Designing a minibinder against a Lentilactobacillus hydrolase

Our target is a Lentilactobacillus hydrolase of the haloacid dehalogenase-like family, possibly just one domain of it.

The target sequence: MINQLFWDFDGTLFDTYPMMIAAFKRALLKMAIDEVAIDEHDIYVTMRQHDVGTAIQKAAAFYGIDEQTLRRLNKKYQVEMVEAAKPFDGVAEVLAFVKKMSGSHYLLTHRDNQAKRLLQKFDLLKYFSDFVTSDQEFPRKPNPASINWLIEKIMLIVRQPL

The starting binder, 70 residues long: DERFILILKGSQRALARFLYALARLMLEAERRGEPIDGERLAAQAMREAERAVPDDPDGAFTVNVIPVNN

Structure prediction before any mutation:
């Protein structure tokens, strides 16, 4: 039977990309980039197919602006704006179905505390057995070598494009 | 009794169809007394889910199947 499901958060469980794009655009506007020069679709595709860091690097090079400033502003606005994100319709039903089939849910996310708060806000946190986050280094000592191998493999998969 | 891990990314709607199809296929195999071939059944479930959401650019999804028993 299906035993363990590892879920991506952004664009999978929660509809976060609209807020992520808006936050990125707000950071560019704060850095005096003209709104007509901002290609929101390209931002979305880059974030979805690669990651936010790639989008930051690409934009900083293209506009000739400071990468670290863009990263800081984007992080600030993303935290503020993603807080309003909602789960996709049907997420609770799928999570409950897997639990009924004796499956376990795990979350893969860069948003350690914010993802937990959002899951709790919508009464979804109860479905998850544990969290695997990439913003903190995974503990090397508490787990057997097989668990560390598994976590490392999962991190490689999470970074692959869709 | 084979065990495997699923790594789920992308459209929740497509992933839900995948999981429901996979569960159905596994129950059918169990009812026939057939061994559960998780990777083969997951591939079938993916084809069913892809057929249902072919033209939605936000409907893209991935499922990675990792065998647990070495």
């Amino acid at each position: 039977m299906i035993n363990q499901l590892f879920w991506d958060f952004d664009g999978t469980l929660f509809d976060t990309y609209p807020m992520m794009i808006a936050a990125f655009k707000r950071a560019l506007l704060k850095m005096a980039i003209d709104e007509v020069a901002i290609d929101e679709h390209d931002i979305y595709v880059t974030m979805r197919q690669h990651d936010v860091g790639t989008a930051i690097q690409k934009a900083a090079a293209f506009y000739g602006i400071d990468e670290q400033t863009l990263r800081r502003l984007n992080k600030k606005y993303q935290v503020e704006m993603v807080e309003a994100a909602k789960p996709f319709d049907g997420v609770a039903e799928v999570l409950a179905f897997v639990k009924k089939m004796s499956g376990s849910h795990y979350l893969l996310t860069h948003r350690d505390n914010q993802a937990k708060r959002l899951l709790q806000k919508f009464d979804l946190l109860k479905y998850f057995s544990d969290f695997v986050t990439s913003d903190q280094e995974f503990p090397r000592k508490p787990n057997p070598a097989s668990i560390n191998w598994l976590i490392e493999k999962i991190m490689l998969i999470v970074r692959q494009p869709l | 009794d084979e065990r495997f891990i699923l790594i789920l990314k992308g459209s929740q709607r497509a992933l839900a169809r995948f999981l429901y199809a996979l569960a159905r296929l596994m129950l059918e195999a169990e009812r026939r007394g057939e061994p559960i071939d998780g990777e083969r059944l997951a591939a079938q479930a993916m084809r069913e889910a892809e057929r249902a959401v072919p033209d939605d650019p936000d409907g893209a999804f991935t499922v990675n199947v990792i065998p647990v028993n070495n």

The site centers on the target's first strand, around Gln4 to Trp7, which pairs with the binder's first strand. On one side, the binder's first helix meets target Phe88, Val91 and Phe97. On the other, its strands meet target Ile154 and Ile157. Every structure and outcome we discuss is computed, not measured.

1. We begin with F4T, Q12A and Y20V, which together are expected to give a weaker binder. On the first strand, binder Thr4 still meets target Ile2. In the helix, Ala12 keeps target Phe88 but loses the glutamine's contact with Val91 and hydrogen bond to the Gly90 backbone, while Val20 hardly reaches target Phe97. The smaller side chains probably leave this surface underfilled.

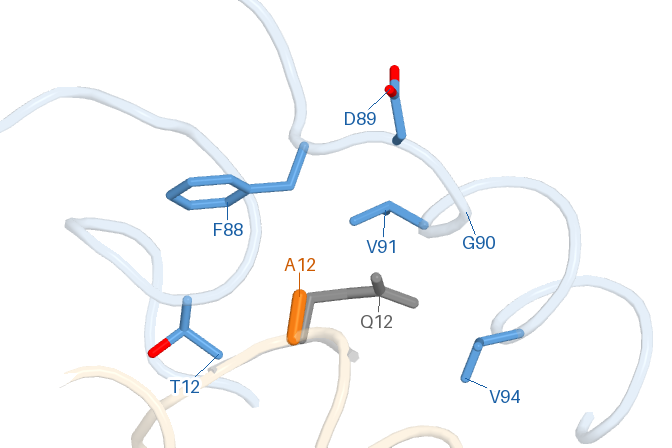
Q12A near target Phe88, Gly90 and Val91, with the old side chain in gray, the new one in orange and target residues in blue. Each close-up shows one of several predicted models, with close polar atoms joined by dashes; a bond that most other predictions lack is treated as absent in the text.

2. F4K, I7V and K9L, all on the binder's first strand, are strongly disfavored by the calculation. The original residues touch target Ile2, Ile154 and Ile157, and Asp8 and Leu162, respectively, and binder Lys9 hydrogen-bonds to the target's Gln160 backbone. The variant has no reliable placement, so we cannot single out a cause.

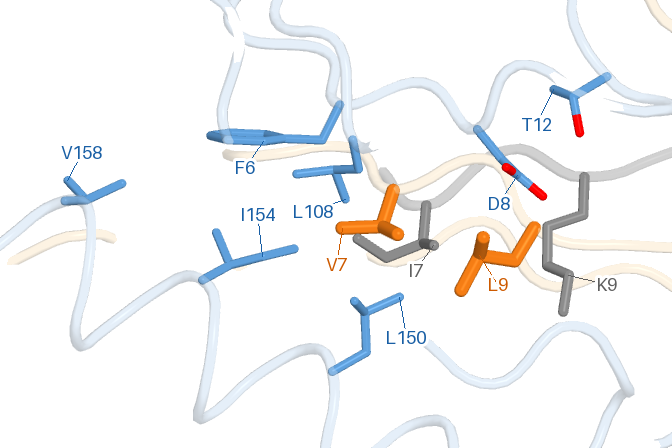
K9L and I7V, with target Phe6, Asp8, Leu150 and Ile154.

3. With R3Y, I5Y and L6M, the modelled interaction gets much weaker. Binder Arg3 lies against target Asn3, Ile5 against Gln4, Phe6 and Leu150, and Leu6 pairs its backbone with target Gln4 and Phe6. The new complex is too uncertain to read, though bulkier residues might disturb that pairing.

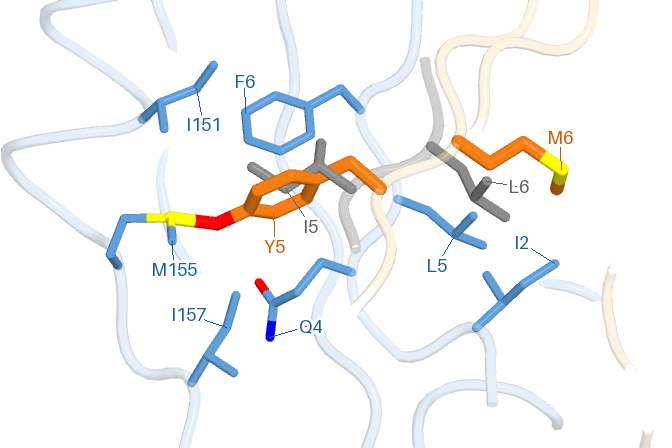
L6M and I5Y, with target Gln4, Leu5 and Phe6.

4. I66Y alone ranks far worse. The isoleucine, on the binder's second strand, rests against target Lys153 and Ile157. With tyrosine, no dependable binding arrangement emerges, and the contacts cannot tell us why.

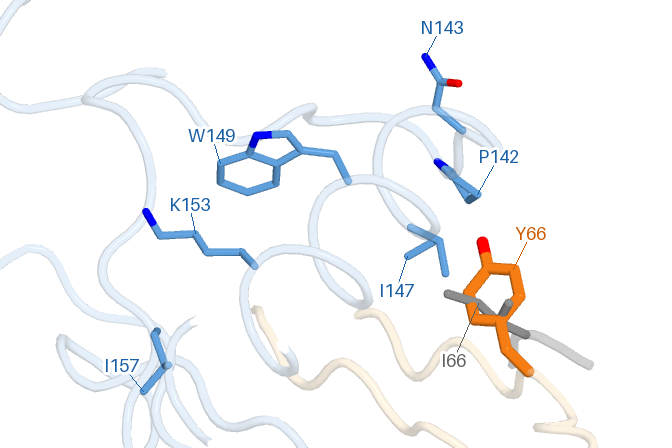
I66Y, with target Ile147, Lys153 and Ile157.

5. Now I66Y comes with F4Y and M26Q, and the result is expected to be a stronger binder. Binder Tyr4 trades target Ile2 for Met1 and gains backbone hydrogen bonds with Asn3 and Gln4, apparently extending the strand pairing. In the first helix, Gln26 gives up the methionine's contact with target Ile2 but hydrogen-bonds to the Met1 backbone. Tyr66 now meets target Ile151, and binder Ile5 reaches Met155 and Val158. The effect of Tyr66 evidently depends on its company. We keep all three changes.

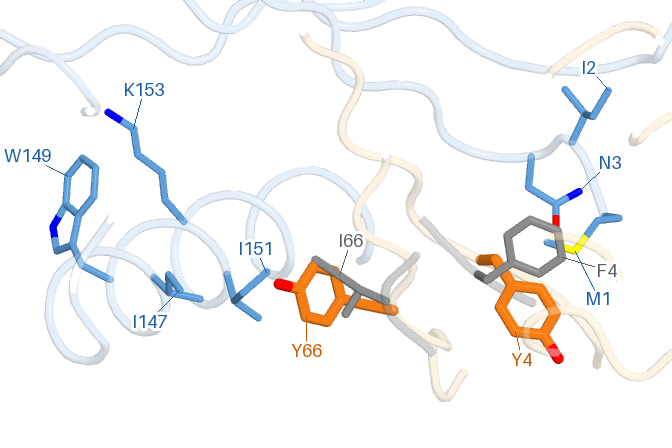
F4Y and I66Y, with target Met1, Ile2, Asn3 and Ile151.

6. L6N, L19D and G38Y are expected to hurt badly. Binder Leu6 touches target Leu5, Leu19 in the first helix covers Leu5 and Trp7, and Gly38 in the second only grazes Met1. No trustworthy complex results. Putting polar or charged groups against that nonpolar patch is a plausible cost.

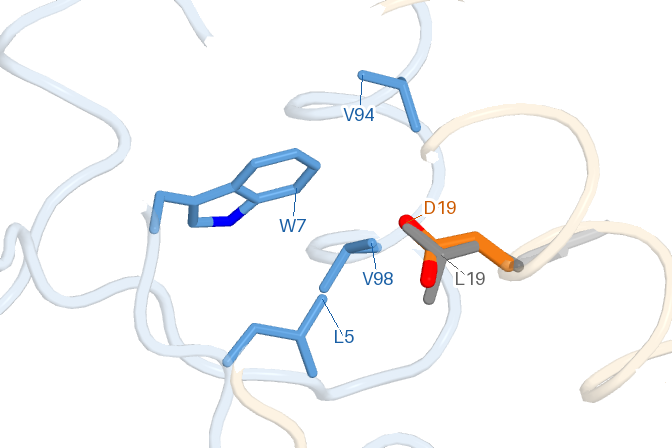
L19D, with the variant laid onto the earlier design's pose, near target Leu5, Trp7, Val94 and Val98.

7. The single change N69D ranks better. In the binder's tail, the asparagine only skims target Arg159, whereas the aspartate hydrogen-bonds to it through its own backbone. A negative charge beside arginine probably helps too, although contacts also shift along the first helix, where binder Leu27 picks up target Met101. This becomes the best design so far.

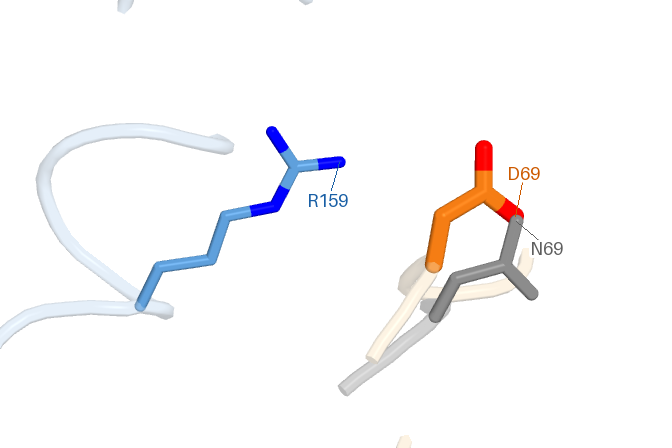
N69D beside target Arg159.

8. With L15Y, the modelled interaction gets much weaker. The leucine, in the binder's first helix, touches target Trp7. Tyrosine keeps that contact, adds Thr12 and Val94, and hydrogen-bonds to the Thr12 backbone. Yet binder Gln12 loses target Val91, and binder Ala23 loses Ile2. Perhaps the ring displaces the helix; extra contacts need not mean a better fit.

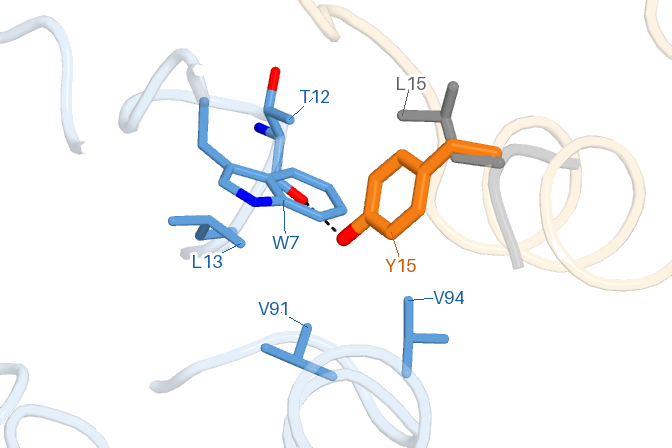
L15Y, with target Trp7, Thr12 and Val94.

9. K9F, L15F and L19M together rank far worse. Beforehand, binder Lys9 lies against target Asp8, and both leucines touch Trp7, with Leu19 also on Leu5. Afterward, the binder has no convincing position. Another ring at position 15 is a suspect, but it is not tested alone.

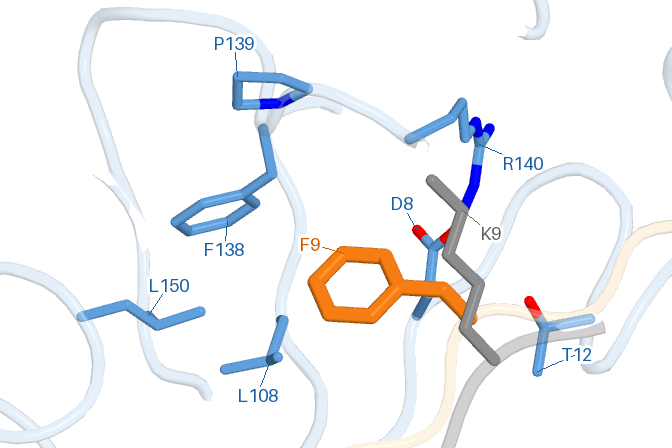
K9F, with target Asp8, Thr12 and Arg140.

10. K9G, Q12F and T62Y are favored by the calculation. Binder Gly9 retains only a faint contact where lysine met target Asp8. Gln12 touched target Phe88 and Val91; Phe12 adds Trp7, Leu13, Gly90 and Val94, a largely nonpolar pocket that should suit a ring. On the second strand, Tyr62 reaches target Arg140, where threonine had no lasting partner. The three share the credit, and we carry them forward.

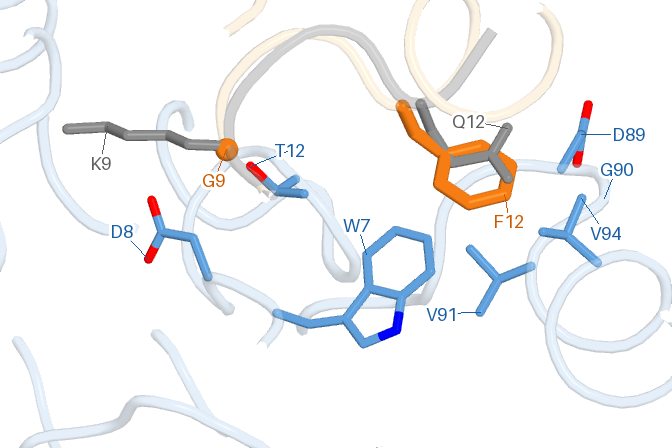
Q12F and K9G, with target Trp7, Asp8, Gly90, Val91 and Val94.

11. L15V, L19R and A23E, along the first helix, are expected to give a much weaker binder. Binder Val15 keeps target Trp7, but Arg19 abandons Leu5 and Trp7 for Val98, and Glu23 swaps Ile2 for Met101 while keeping Phe97. Binder Phe12 also loses target Trp7 and Leu13. Charges probably sit poorly on so hydrophobic a face.

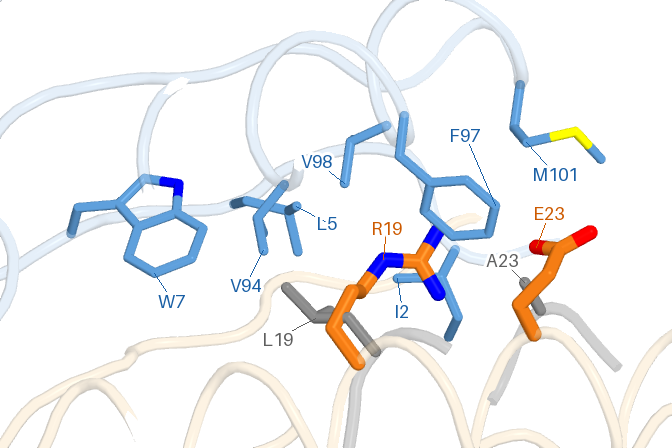
L19R and A23E, with target Leu5, Trp7, Phe97, Val98 and Met101.

12. Y20F, E30L and D58E rank about level with the best design so far, which stays. Binder Phe20 touches target Val94 and Phe97 just as tyrosine does, suggesting that the hydroxyl is dispensable. Leu30 firms up a marginal contact with target Met1, while Glu58 loses the aspartate's hydrogen bond to target Tyr44. A gain and a loss may cancel.

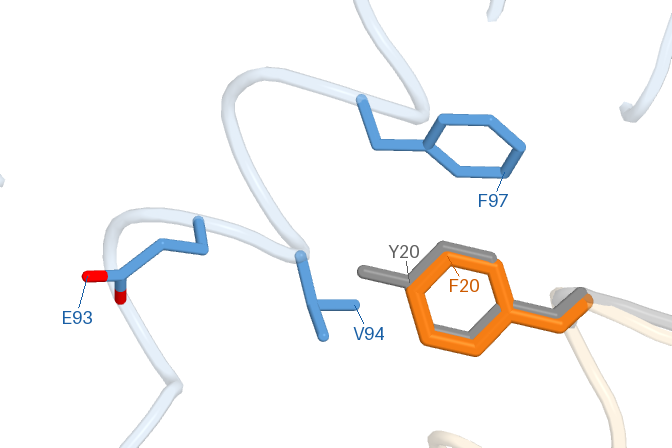
Y20F, with target Glu93, Val94 and Phe97.

13. L19M by itself leaves the modelled interaction essentially unchanged, and we keep leucine. Methionine preserves the contacts with target Leu5 and Trp7 and extends to Val94 and Val98, while binder Phe12 loses target Leu13. A flexible nonpolar chain seems acceptable here, which points toward the other changes in variant 9.

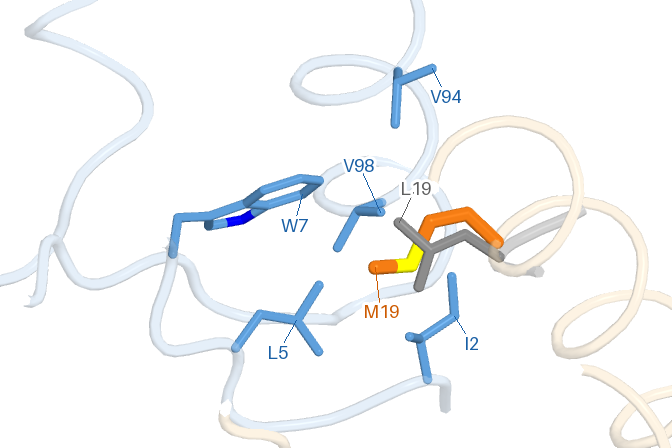
L19M, with target Leu5, Trp7, Val94 and Val98.

14. G10D, in the loop before the binder's first helix, is expected to hurt. Aspartate keeps the glycine's backbone hydrogen bond to target Thr12 and forms a salt bridge with Arg140, but it also sits close to target Asp8. Repulsion between the like charges, or the loss of glycine's flexibility, may outweigh the bridge.

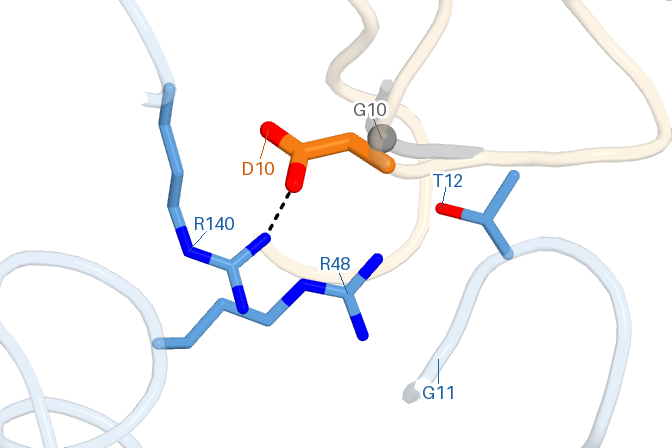
G10D, with target Gly11, Thr12 and Arg140.

15. I7V alone makes little difference to the ranking and is not kept. On the first strand, binder Ile7 rests on target Ile154, whereas the shorter valine just brushes Phe6, Leu108 and Ile154. Its tolerance here suggests that it was not the main problem in variant 2.

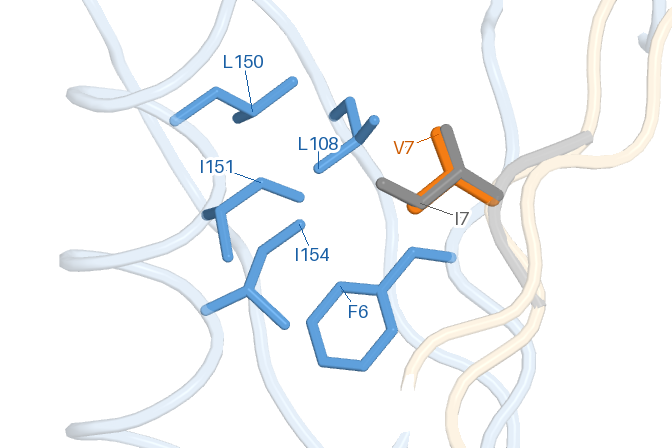
I7V, with target Phe6, Leu108 and Ile154.

16. The calculation strongly disfavors R3L, I5T and L19F. Binder Leu3 still touches target Val158 but lacks the arginine's hydrogen bond to its backbone. Thr5 keeps target Phe6 and Ile154 while losing Met155 and Val158. Phe19 adds target Val98 to Leu5 and Trp7, yet binder Ala23 and Gln26 lose contacts with target Ile2. Thinner packing on the strand and crowding under the helix could both contribute.

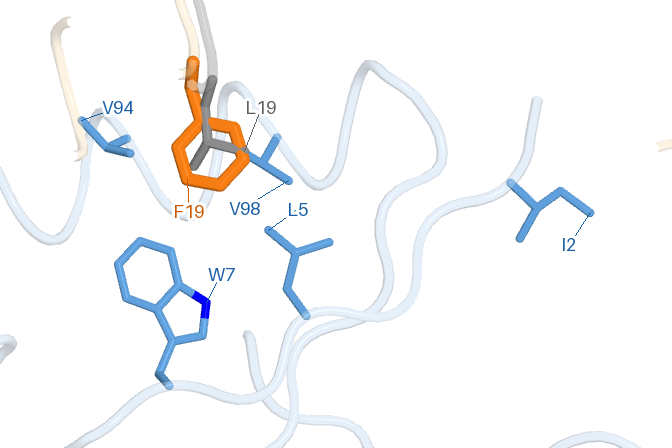
L19F, with target Leu5, Trp7 and Val98.

17. P67R is expected neither to help nor to hurt, so proline stays. At this position on the binder's second strand, either residue only grazes target Met155, which probably leaves little to gain or lose.

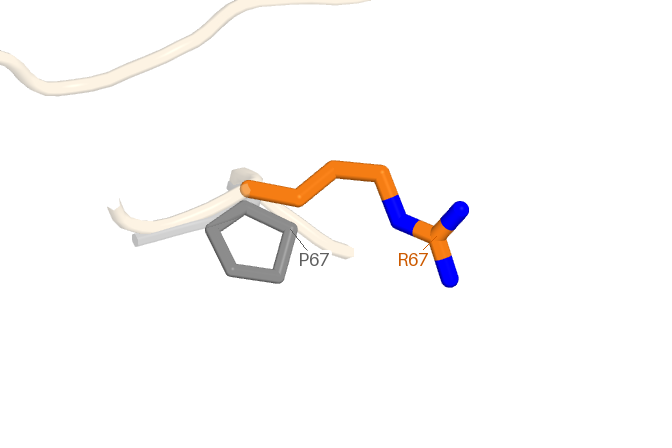
P67R, with no target residue close enough to be drawn.

18. With L6E, D58W and D69Q, we expect a far weaker binder. Binder Leu6 pairs with the target strand, Asp58 hydrogen-bonds to target Tyr44, and Asp69 now forms a salt bridge with target Arg159. None of their replacements holds a lasting contact, and the binder shifts position. A charge beside target Leu5 may be costly, but three anchors go at once.

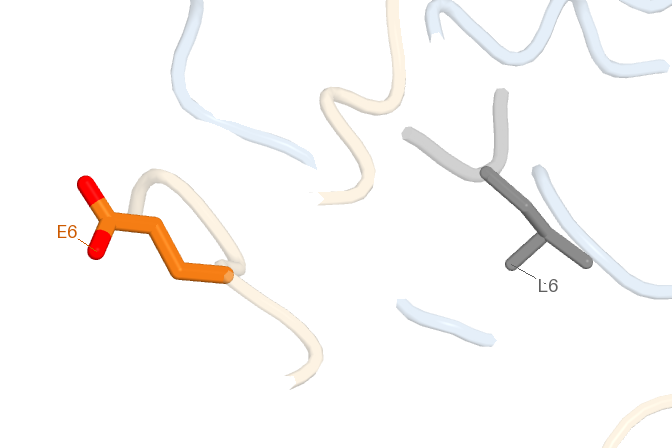
L6E, with the old binder laid onto the new pose and no target residue close enough to be drawn.

19. Y4I, F12L and V68L rank much the same as the best design so far and are not adopted. Binder Ile4 keeps the backbone pairing with target Gln4 but loses the tyrosine's links to Ile2 and Asn3. Leu12 holds target Trp7, Gly90 and Val91, covering less of the pocket than phenylalanine. In the tail, Leu68 keeps target Val158 and adds a backbone hydrogen bond to Arg159, perhaps compensating.

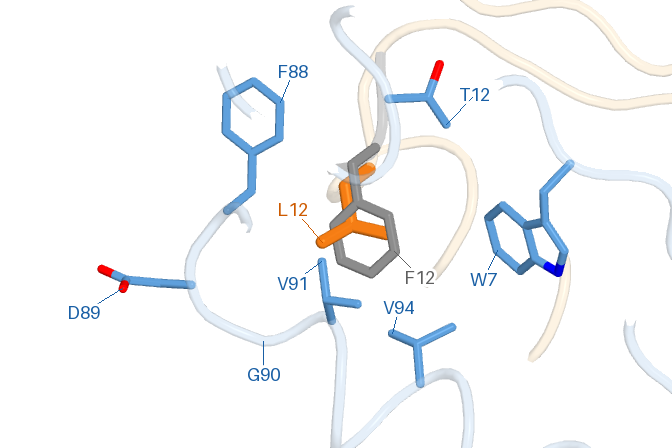
F12L, with target Trp7, Phe88, Gly90 and Val91.

The overall best is variant 10, carrying F4Y, K9G, Q12F, M26Q, T62Y, I66Y and N69D. It ranks far better than the start, and its interface is predicted with confidence.

The final sequence: DERYILILGGSFRALARFLYALARLQLEAERRGEPIDGERLAAQAMREAERAVPDDPDGAFYVNVYPVDN

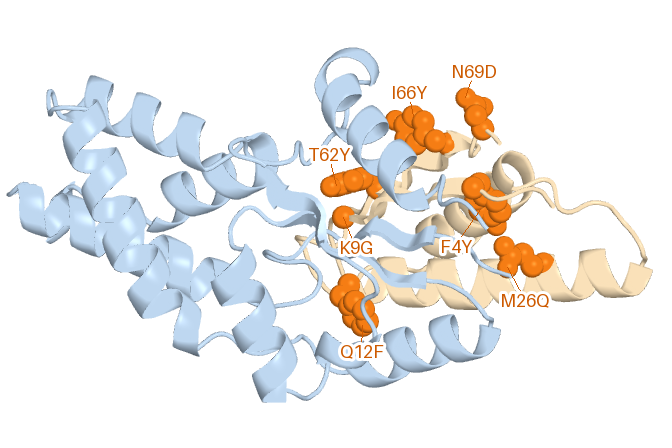
The final complex, with the target in pale blue, the binder in pale orange and side chains that differ from the start as orange spheres.

So what does this target want? The predictions favor a strand whose positions 4, 6 and 8 pair backbone to backbone with target Gln4, Phe6 and Asp8. That strand carries nonpolar side chains: Leu6 and Leu8 toward target Leu5, and Ile5 and Ile7 toward target Ile154.

On the binder's helix, they favor a large hydrophobic residue at 12 for the pocket around target Trp7 and Val91, leucine at 15, leucine or methionine at 19, and an aromatic ring at 20 against target Phe97. Around the edge, the favored design has Asp69 at target Arg159, Asp58 at Tyr44, Tyr62 at Arg140 and Gln26 at the target's N-terminus. Its Tyr66 is favored only in combination, having come in with Tyr4 and Gln26.

The predictions argue against tyrosine at binder position 15 and aspartate at 10, near target Asp8. With less certainty, since these changes come in groups, they also argue against polar or charged residues at binder positions 5, 6, 19 and 23, and against small side chains at 12 and 20.